The surface this nanobody covers is one face of a helix, carrying both acidic and nonpolar side chains, together with neighboring loops and a few strand leucines. It belongs to a DUF2922 domain-containing protein from Cerasibacillus. All structures and changes in binding described here are computed, and none has been measured.

Target sequence: MKNLELKFKNVDGKIVTLSLEEPIEPIDPAEVNQVMEDIIAADAFTSKGGGLVEKYSAQITERYVQQIELT

Starting nanobody: QVQLQESGGGLVQAGGSLRLSCAASGSSSIIKNMGWYRQAPGKQREFVAISVHSLLNYAGSVKGRFTISRDNAKNTVYLQMNSLEPEDTAVYYCNVVLNGVHYWGQGTQVTVSA

Backbone model:
């Protein structure tokens, strides 16, 4: 399962992550940039350290699980 | 410019439910950011719920009682309000953010009696 993680700085300068499951690929960086700008402009995603004010980074994360058979 | 039309407000007793609707017109593209704010008498407008693309957020005071949803084909956002309390009494405003600009509707009155 892949997640698109959108990372922002809040007013206090702390990193806040919003995550979207199963992003449509291939990832268009311009579309991701626009989504992040829309989130900031909405000014409706608050955090303990204030609203989201700056894009920090975006990344795809993926979790793989290998079952280990126990006897 | 974007024009917003709210509907669904009214008078309801505590514990009741209402569903608000807001239709956006005047844009040829699908509006990605739609939400709800409210303003009680003598208070500043406060955030209630928003949908930005597929991300949802709620004010803590309404989380678990209110549900935002969208119909992208109609550029319409809904707010299902359950378990209403007198403290939810306010004018509810639809909000759209397009190109960094906030657009607001005229508001719809919600009154919750004890």
């Amino acid at each position: 399962m892949k997640n698109l993680e959108l990372k922002f700085k809040n007013v206090d300068g702390k990193i806040v992550t919003l995550s979207l499951e199963e992003p449509i690929e291939p990832i268009d960086p311009a579309e991701v940039n626009q989504v992040m700008e829309d989130i900031i402009a909405a000014d409706a995603f608050t955090s303990k350290g204030g609203g989201l004010v700056e894009k920090y980074s975006a990344q795809i994360t993926e979790r793989y699980v290998q079952q280990i058979e126990l006897t | 410019q974007v024009q917003l039309q709210e509907s669904g407000g009214g008078l309801v007793q505590a514990g009741g439910s209402l569903r608000l609707s807001c239709a956006a017109s005047g844009s040829s593209s699908i509006i990605k950011n739609m939400g709800w704010y409210r303003q009680a008498p003598g208070k500043q407008r406060e955030f209630v719920a928003i949908s930005v693309h597929s991300l949802l957020n709620y004010a803590g005071s309404v989380k678990g009682r209110f549900t935002i949803s969208r119909d992208n084909a109609k550029n319409t956002v809904y707010l299902q309000m359950n378990s209403l309390e007198p403290e939810d009494t306010a004018v509810y405003y639809c909000n759209v953010v397009l190109n960094g600009v906030h657009y607001w509707g005229q508001g719809t009155q919600v009154t919750v009696s004890a």

Mutations are always in the binder, and each design is made from and compared with the best design so far.

His53→Gly, in CDR2, is inferior by the score to the starting nanobody. Neither can be placed reliably on the target, so contacts offer no explanation.

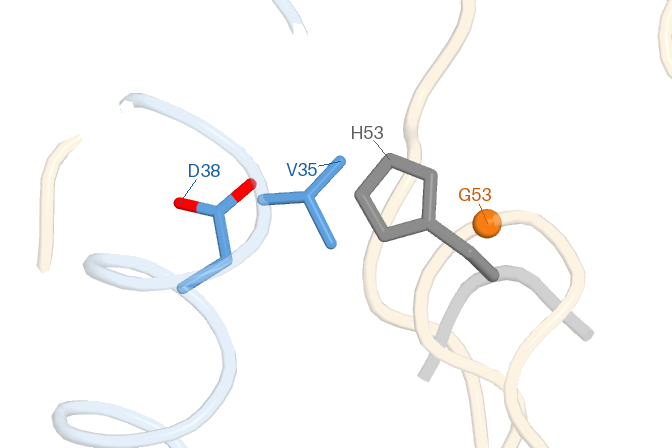
His53→Gly near target Val35 and Asp38, with the old side chain gray, the new one orange and target residues blue. In every panel, a dashed line is a polar contact in that particular model; some don't hold up in repeat predictions, and the text doesn't count them.

Ser54→Glu/Leu55→Ile is computed to be favorable and is carried forward. The binder now has a defined position, with Glu54 against the target's Leu20 and Ile55 among its Leu20, Ile39 and Phe45. Branched isoleucine plausibly suits this nonpolar patch, although either CDR2 mutation could be responsible.

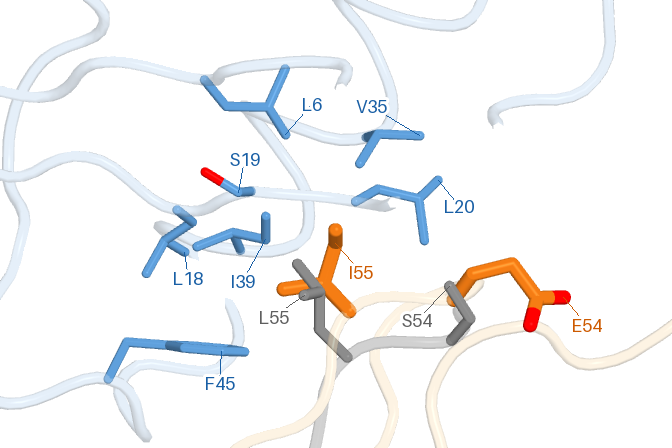
Ser54→Glu/Leu55→Ile with target Leu20, Ile39, Phe45 and their neighbors.

Ile50→Trp/Ile55→Ala/Asn57→Gly is far inferior by the score. Beforehand, Ile50 rests on target Ala44 and Phe45, while Asn57 hydrogen-bonds to the Ala44 backbone and lies against Phe45. Afterwards there is no reliable binding mode. Adding bulk at one position while trimming two others probably spoils the fit around Phe45.

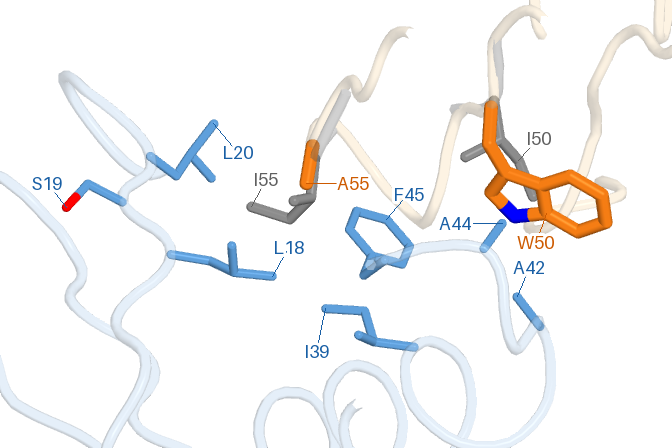
Ile50→Trp and Ile55→Ala, overlaid on the earlier design's pose, near target Leu20, Ala44 and Phe45.

Ile50→Trp/Leu56→Phe is computed to be unfavorable, and the binder's placement again becomes uncertain. Leu56 only grazes target Phe45, so crowding by tryptophan at the more closely engaged position 50 is a reasonable but unproven explanation.

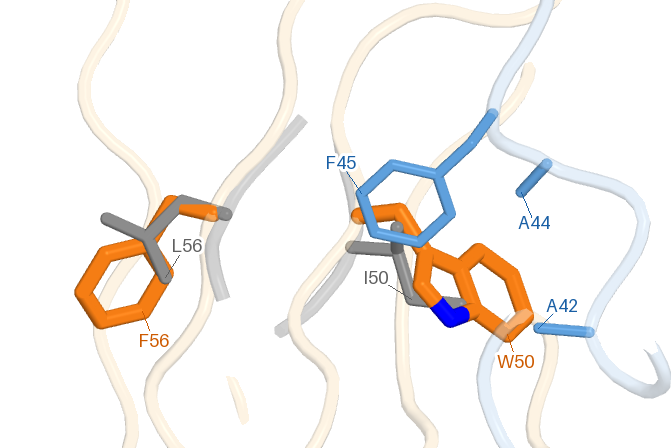
Ile50→Trp/Leu56→Phe beside target Ala42, Ala44 and Phe45.

By the score, Val52→Tyr/His53→Lys is far inferior. Val52 sits among target Asp38, Ile39 and Phe45, and His53 touches target Val35 and hydrogen-bonds to Asp38. The variant has no dependable placement. Lysine might seem suited to the acidic helix, but tyrosine may be too large for the space valine fills.

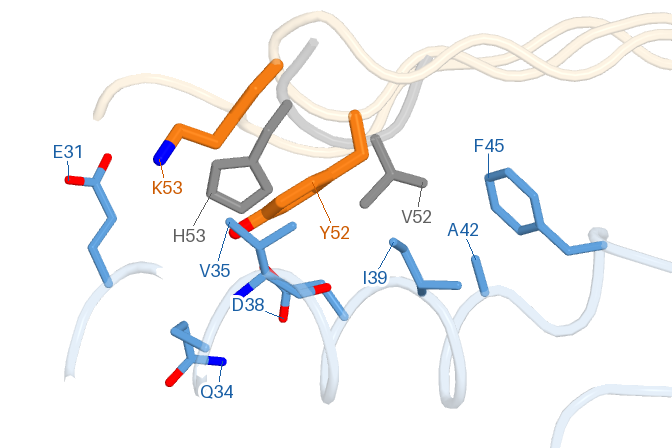
Val52→Tyr/His53→Lys, overlaid on the earlier design's pose, near target Val35, Asp38 and Phe45.

Ile50→Met/Ile55→Val/Asn57→Asp is computed to be unfavorable. All three original residues touch target Phe45, and even these conservative replacements leave the complex poorly defined. Methionine is more flexible, valine is shorter, and aspartate lacks asparagine's hydrogen-bond donor; any of these could matter.

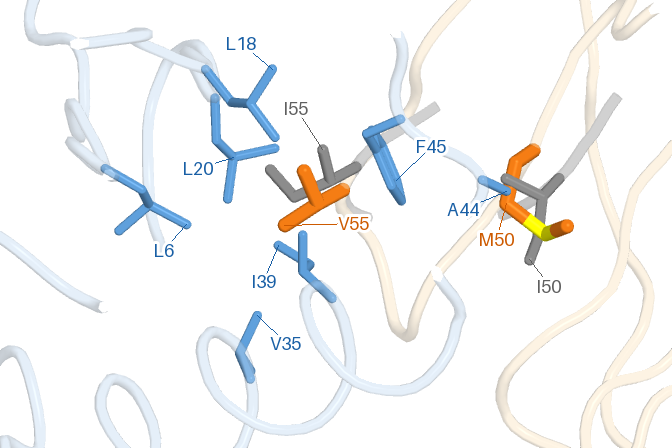
Ile50→Met and Ile55→Val with target Leu20, Ile39, Ala44 and Phe45.

Lys32→Tyr/Leu56→Ile comes out about level by the score and is not kept. In this design, neither side chain at CDR1 position 32 makes a lasting target contact, and isoleucine at 56 brushes target Phe45 as lightly as leucine does.

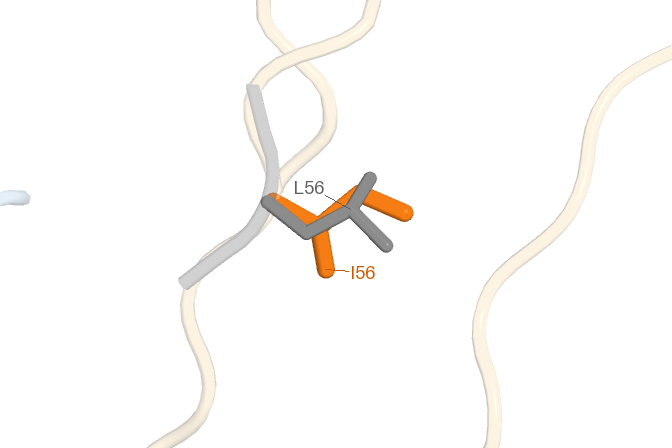
Leu56→Ile, with no target residue close enough to be drawn.

Asn33→Ser is computed to be strongly favorable and becomes the best design so far. This CDR1 asparagine presses on target Asp38 and hydrogen-bonds to it, whereas serine hardly reaches it. Meanwhile, Val97 in CDR3 gains contact with target Ala41. The smaller residue may let the binder settle better against the helix, outweighing the lost bond.

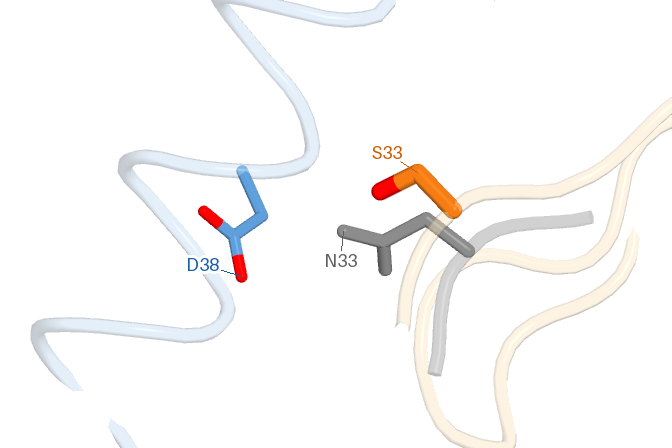
Asn33→Ser beside target Asp38.

Ser29→Gly/Lys32→Tyr/Gly100→Arg is superior by the score, and all three mutations are kept. Where Lys32 only skims target Asp38, Tyr32 lies along the helix on Glu31, Gln34 and Val35, hydrogen-bonding to Glu31. In CDR3, Arg100 makes fuller contact with target Ala41 than glycine does, while position 29 has no steady contact either way.

CDR2 adjusts too: His53 trades target Asp38 for Glu31, Val52 gains target Val35, and Glu54 meets target Leu20. Tyr32 looks useful in this background, but the credit cannot be divided.

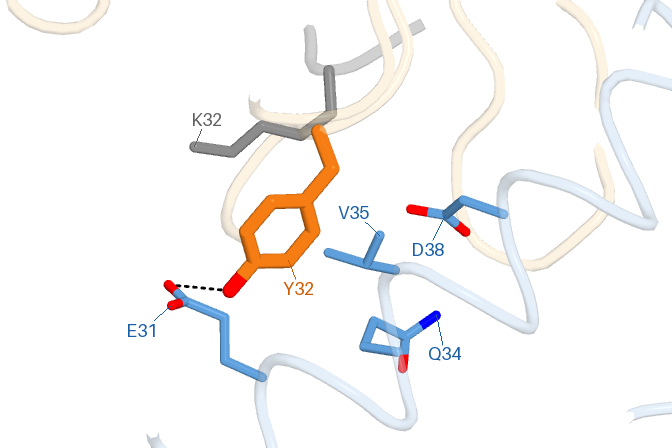
Lys32→Tyr with target Glu31, Gln34, Val35 and Asp38.

His53→Gly/Leu56→Ile is computed to be favorable, making it the best design so far. Glycine gives up histidine's contacts with target Glu31 and Val35, save a faint touch on the latter, and Ile56 has no steady partner. Tyr32 loses its hydrogen bond, but Glu54 gains one to the backbone of target Ile24. Glycine may free the loop to reach it. Since the same mutation alone is unfavorable in the starting nanobody, any such benefit would depend on the surrounding residues.

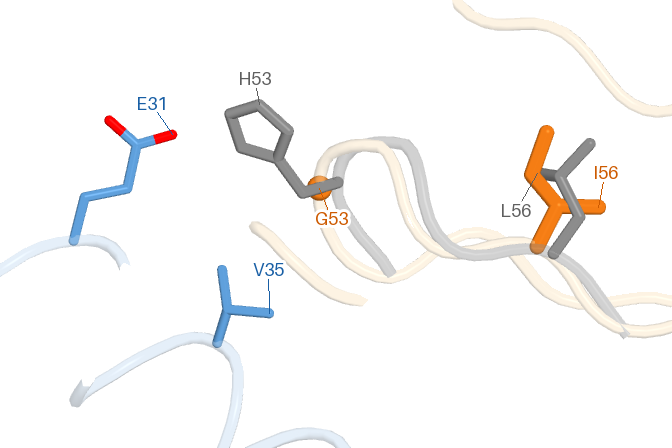
His53→Gly/Leu56→Ile with target Glu31 and Val35.

Ser33→Thr/His102→Leu is far inferior by the score. Thr33 restores the hydrogen bond to target Asp38, while Leu102 in CDR3 loses histidine's bond to the target's Ala41 backbone and its contact with Ala42. Binder Tyr37 gains a bond to the Ala42 backbone, but Val97 shifts from Ala41 to Asp38, Val52 leaves Asp38, and Ile55 leaves target Ile39. Extra bulk at 33 may again hinder seating, though Leu102 could equally be the cause.

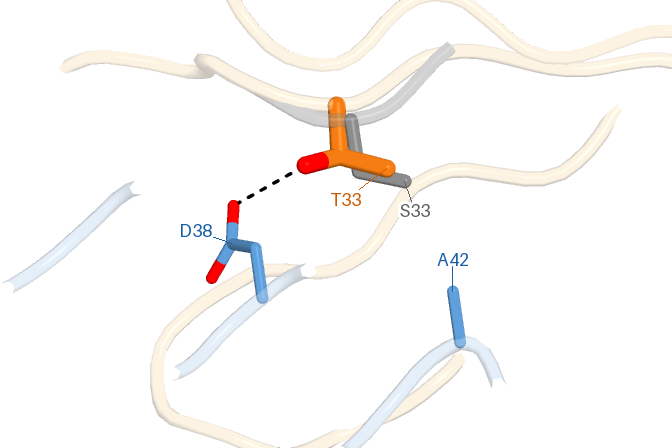
Ser33→Thr near target Asp38 and Ala42.

Glu54→Tyr/His102→Leu is computed to be strongly unfavorable. Tyr54 spreads over target Leu4, Leu20, Glu31 and Val35, yet the backbone hydrogen bonds to target Ile24 and Ala41 both disappear, and Ile55 loses Leu20. The new aromatic contacts apparently cannot make up for these losses.

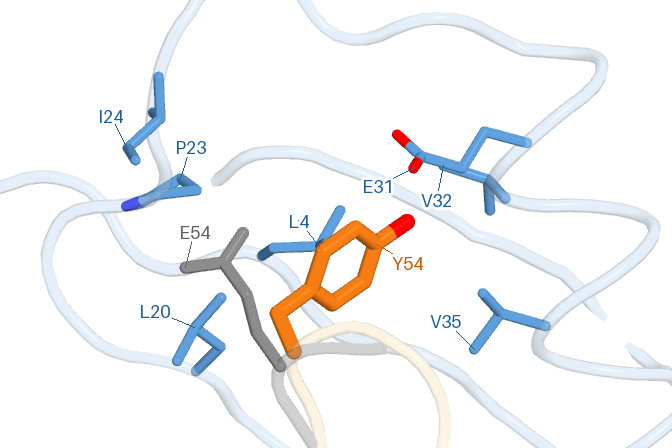
Glu54→Tyr among target Leu4, Leu20, Ile24, Glu31 and Val35.

With Tyr32→His/Gly53→Thr/Val97→Phe, the design is far inferior by the score. His32 hydrogen-bonds to target Glu31 but loses Gln34, Thr53 leans on target Val35, and Phe97 covers target Asp38 and Ala41 instead of Ala41 and Ala42. Although Ile55 gains target Leu18, Val52 loses Val35 and Asp38, and Glu54 loses its backbone bond. The larger residues at 53 and 97 may push CDR2 out of position.

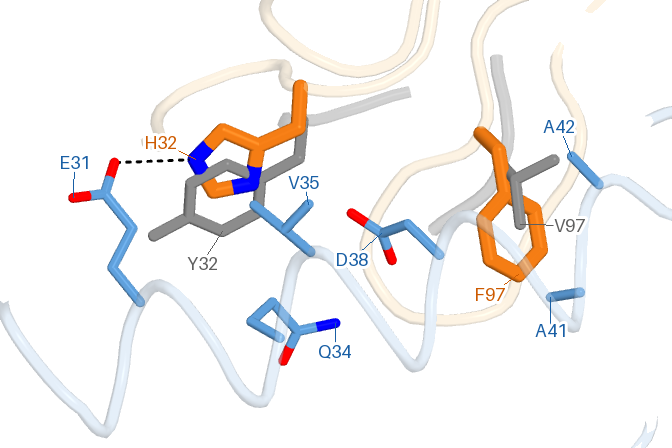
Tyr32→His and Val97→Phe along target Glu31, Val35, Asp38 and Ala41.

Ile50→Thr/Ile55→Ala is computed to be highly unfavorable. Between them, the isoleucines cover target Leu6, Leu20, Ile39, Ala44 and Phe45, and without them no trustworthy complex emerges. The smaller side chains probably leave too much of this hydrophobic patch unfilled.

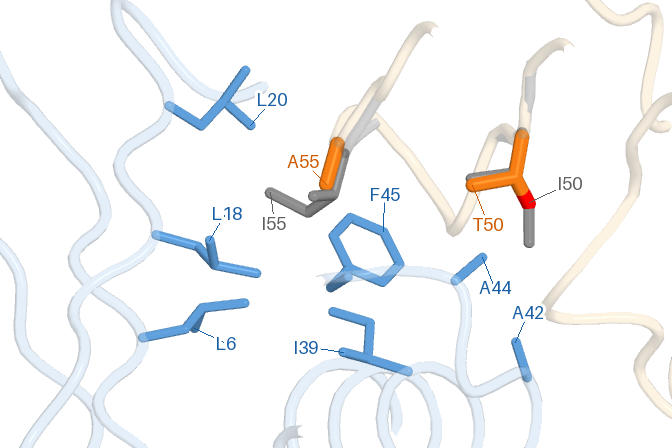
Ile50→Thr/Ile55→Ala, overlaid on the earlier design's pose, near target Leu6, Leu20, Ile39 and Phe45.

Tyr32→Lys/Glu54→Thr is greatly inferior by the score. Lys32 forms a salt bridge with target Glu31 and keeps Gln34, but both it and Val52 lose target Val35. Thr54 scarcely reaches target Leu20 and no longer bonds to Ile24. A charge pair seems a poor exchange for the ring's broad contact and glutamate's reach.

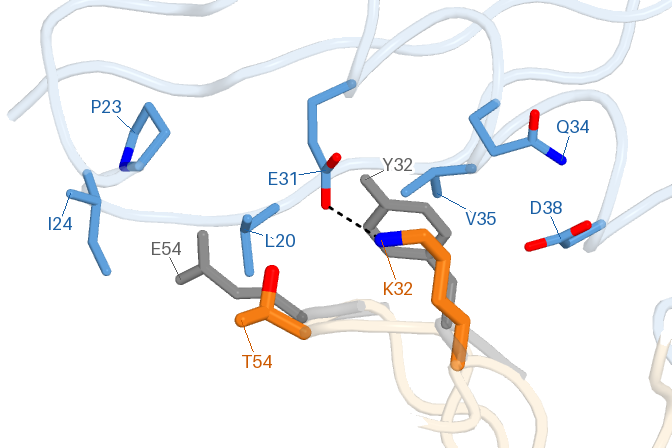
Tyr32→Lys/Glu54→Thr with target Leu20, Ile24, Glu31 and Val35.

Tyr32→Phe is computed to be unfavorable. Both rings lie on target Glu31, Gln34 and Val35, so the contacts do not explain the difference. The hydroxyl may simply suit this partly polar stretch of helix.

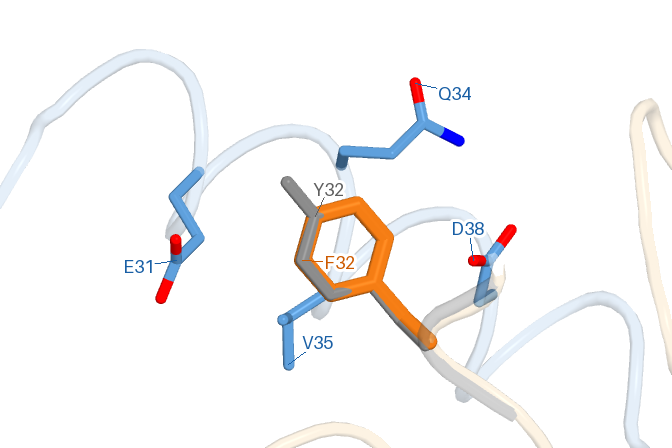
Tyr32→Phe beside target Glu31, Gln34, Val35 and Asp38.

By the score, Val52→Arg is far inferior. Valine nestles among target Val35, Asp38, Ile39 and Phe45, and with arginine the binder can no longer be placed with confidence. Despite the nearby aspartate, the site appears too tight and nonpolar for a long, charged side chain.

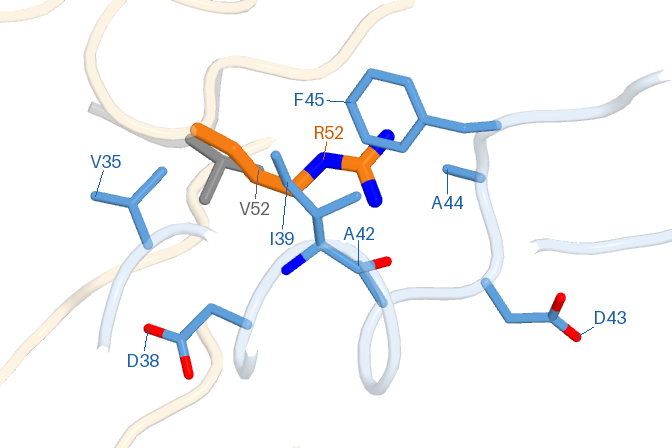
Val52→Arg, overlaid on the earlier design's pose, near target Val35, Asp38, Ile39 and Phe45.

The best design overall carries Ser29→Gly/Lys32→Tyr/Asn33→Ser/His53→Gly/Ser54→Glu/Leu55→Ile/Leu56→Ile/Gly100→Arg. It is far superior to the start by the score, and its interface is predicted with confidence.

Final nanobody: QVQLQESGGGLVQAGGSLRLSCAASGSSGIIYSMGWYRQAPGKQREFVAISVGEIINYAGSVKGRFTISRDNAKNTVYLQMNSLEPEDTAVYYCNVVLNRVHYWGQGTQVTVSA

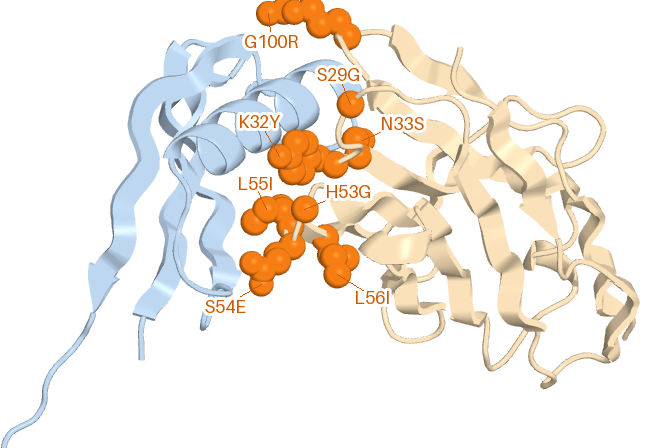
The final complex, with the target pale blue, the binder pale orange and side chains that differ from the start as orange spheres.

Against this target, the predictions favor a CDR2 core of branched nonpolar residues, Ile50, Val52 and Ile55, gathered around target Phe45, with framework Phe47 on target Ala44. Around that core they favor side chains that hydrogen-bond to the target's backbone: Glu54 to Ile24, Asn57 to Ala44 and His102 to Ala41. Along the target's helix, the preferred design places Tyr32 on Glu31, Gln34 and Val35, compact Val97 on Ala41 and Ala42, and Arg100 in a salt bridge with Glu37. It also has a small serine at 33 and, in this setting, glycine at 53.

Single mutations support Tyr32, Ser33 and Val52 directly; the other preferences rest on combined mutations or modelled contacts. The predictions disfavor bulk or charge at 52, replacing the isoleucines at 50 and 55, enlarging 33 to bond with target Asp38, and giving up the backbone hydrogen bonds for new side-chain contacts.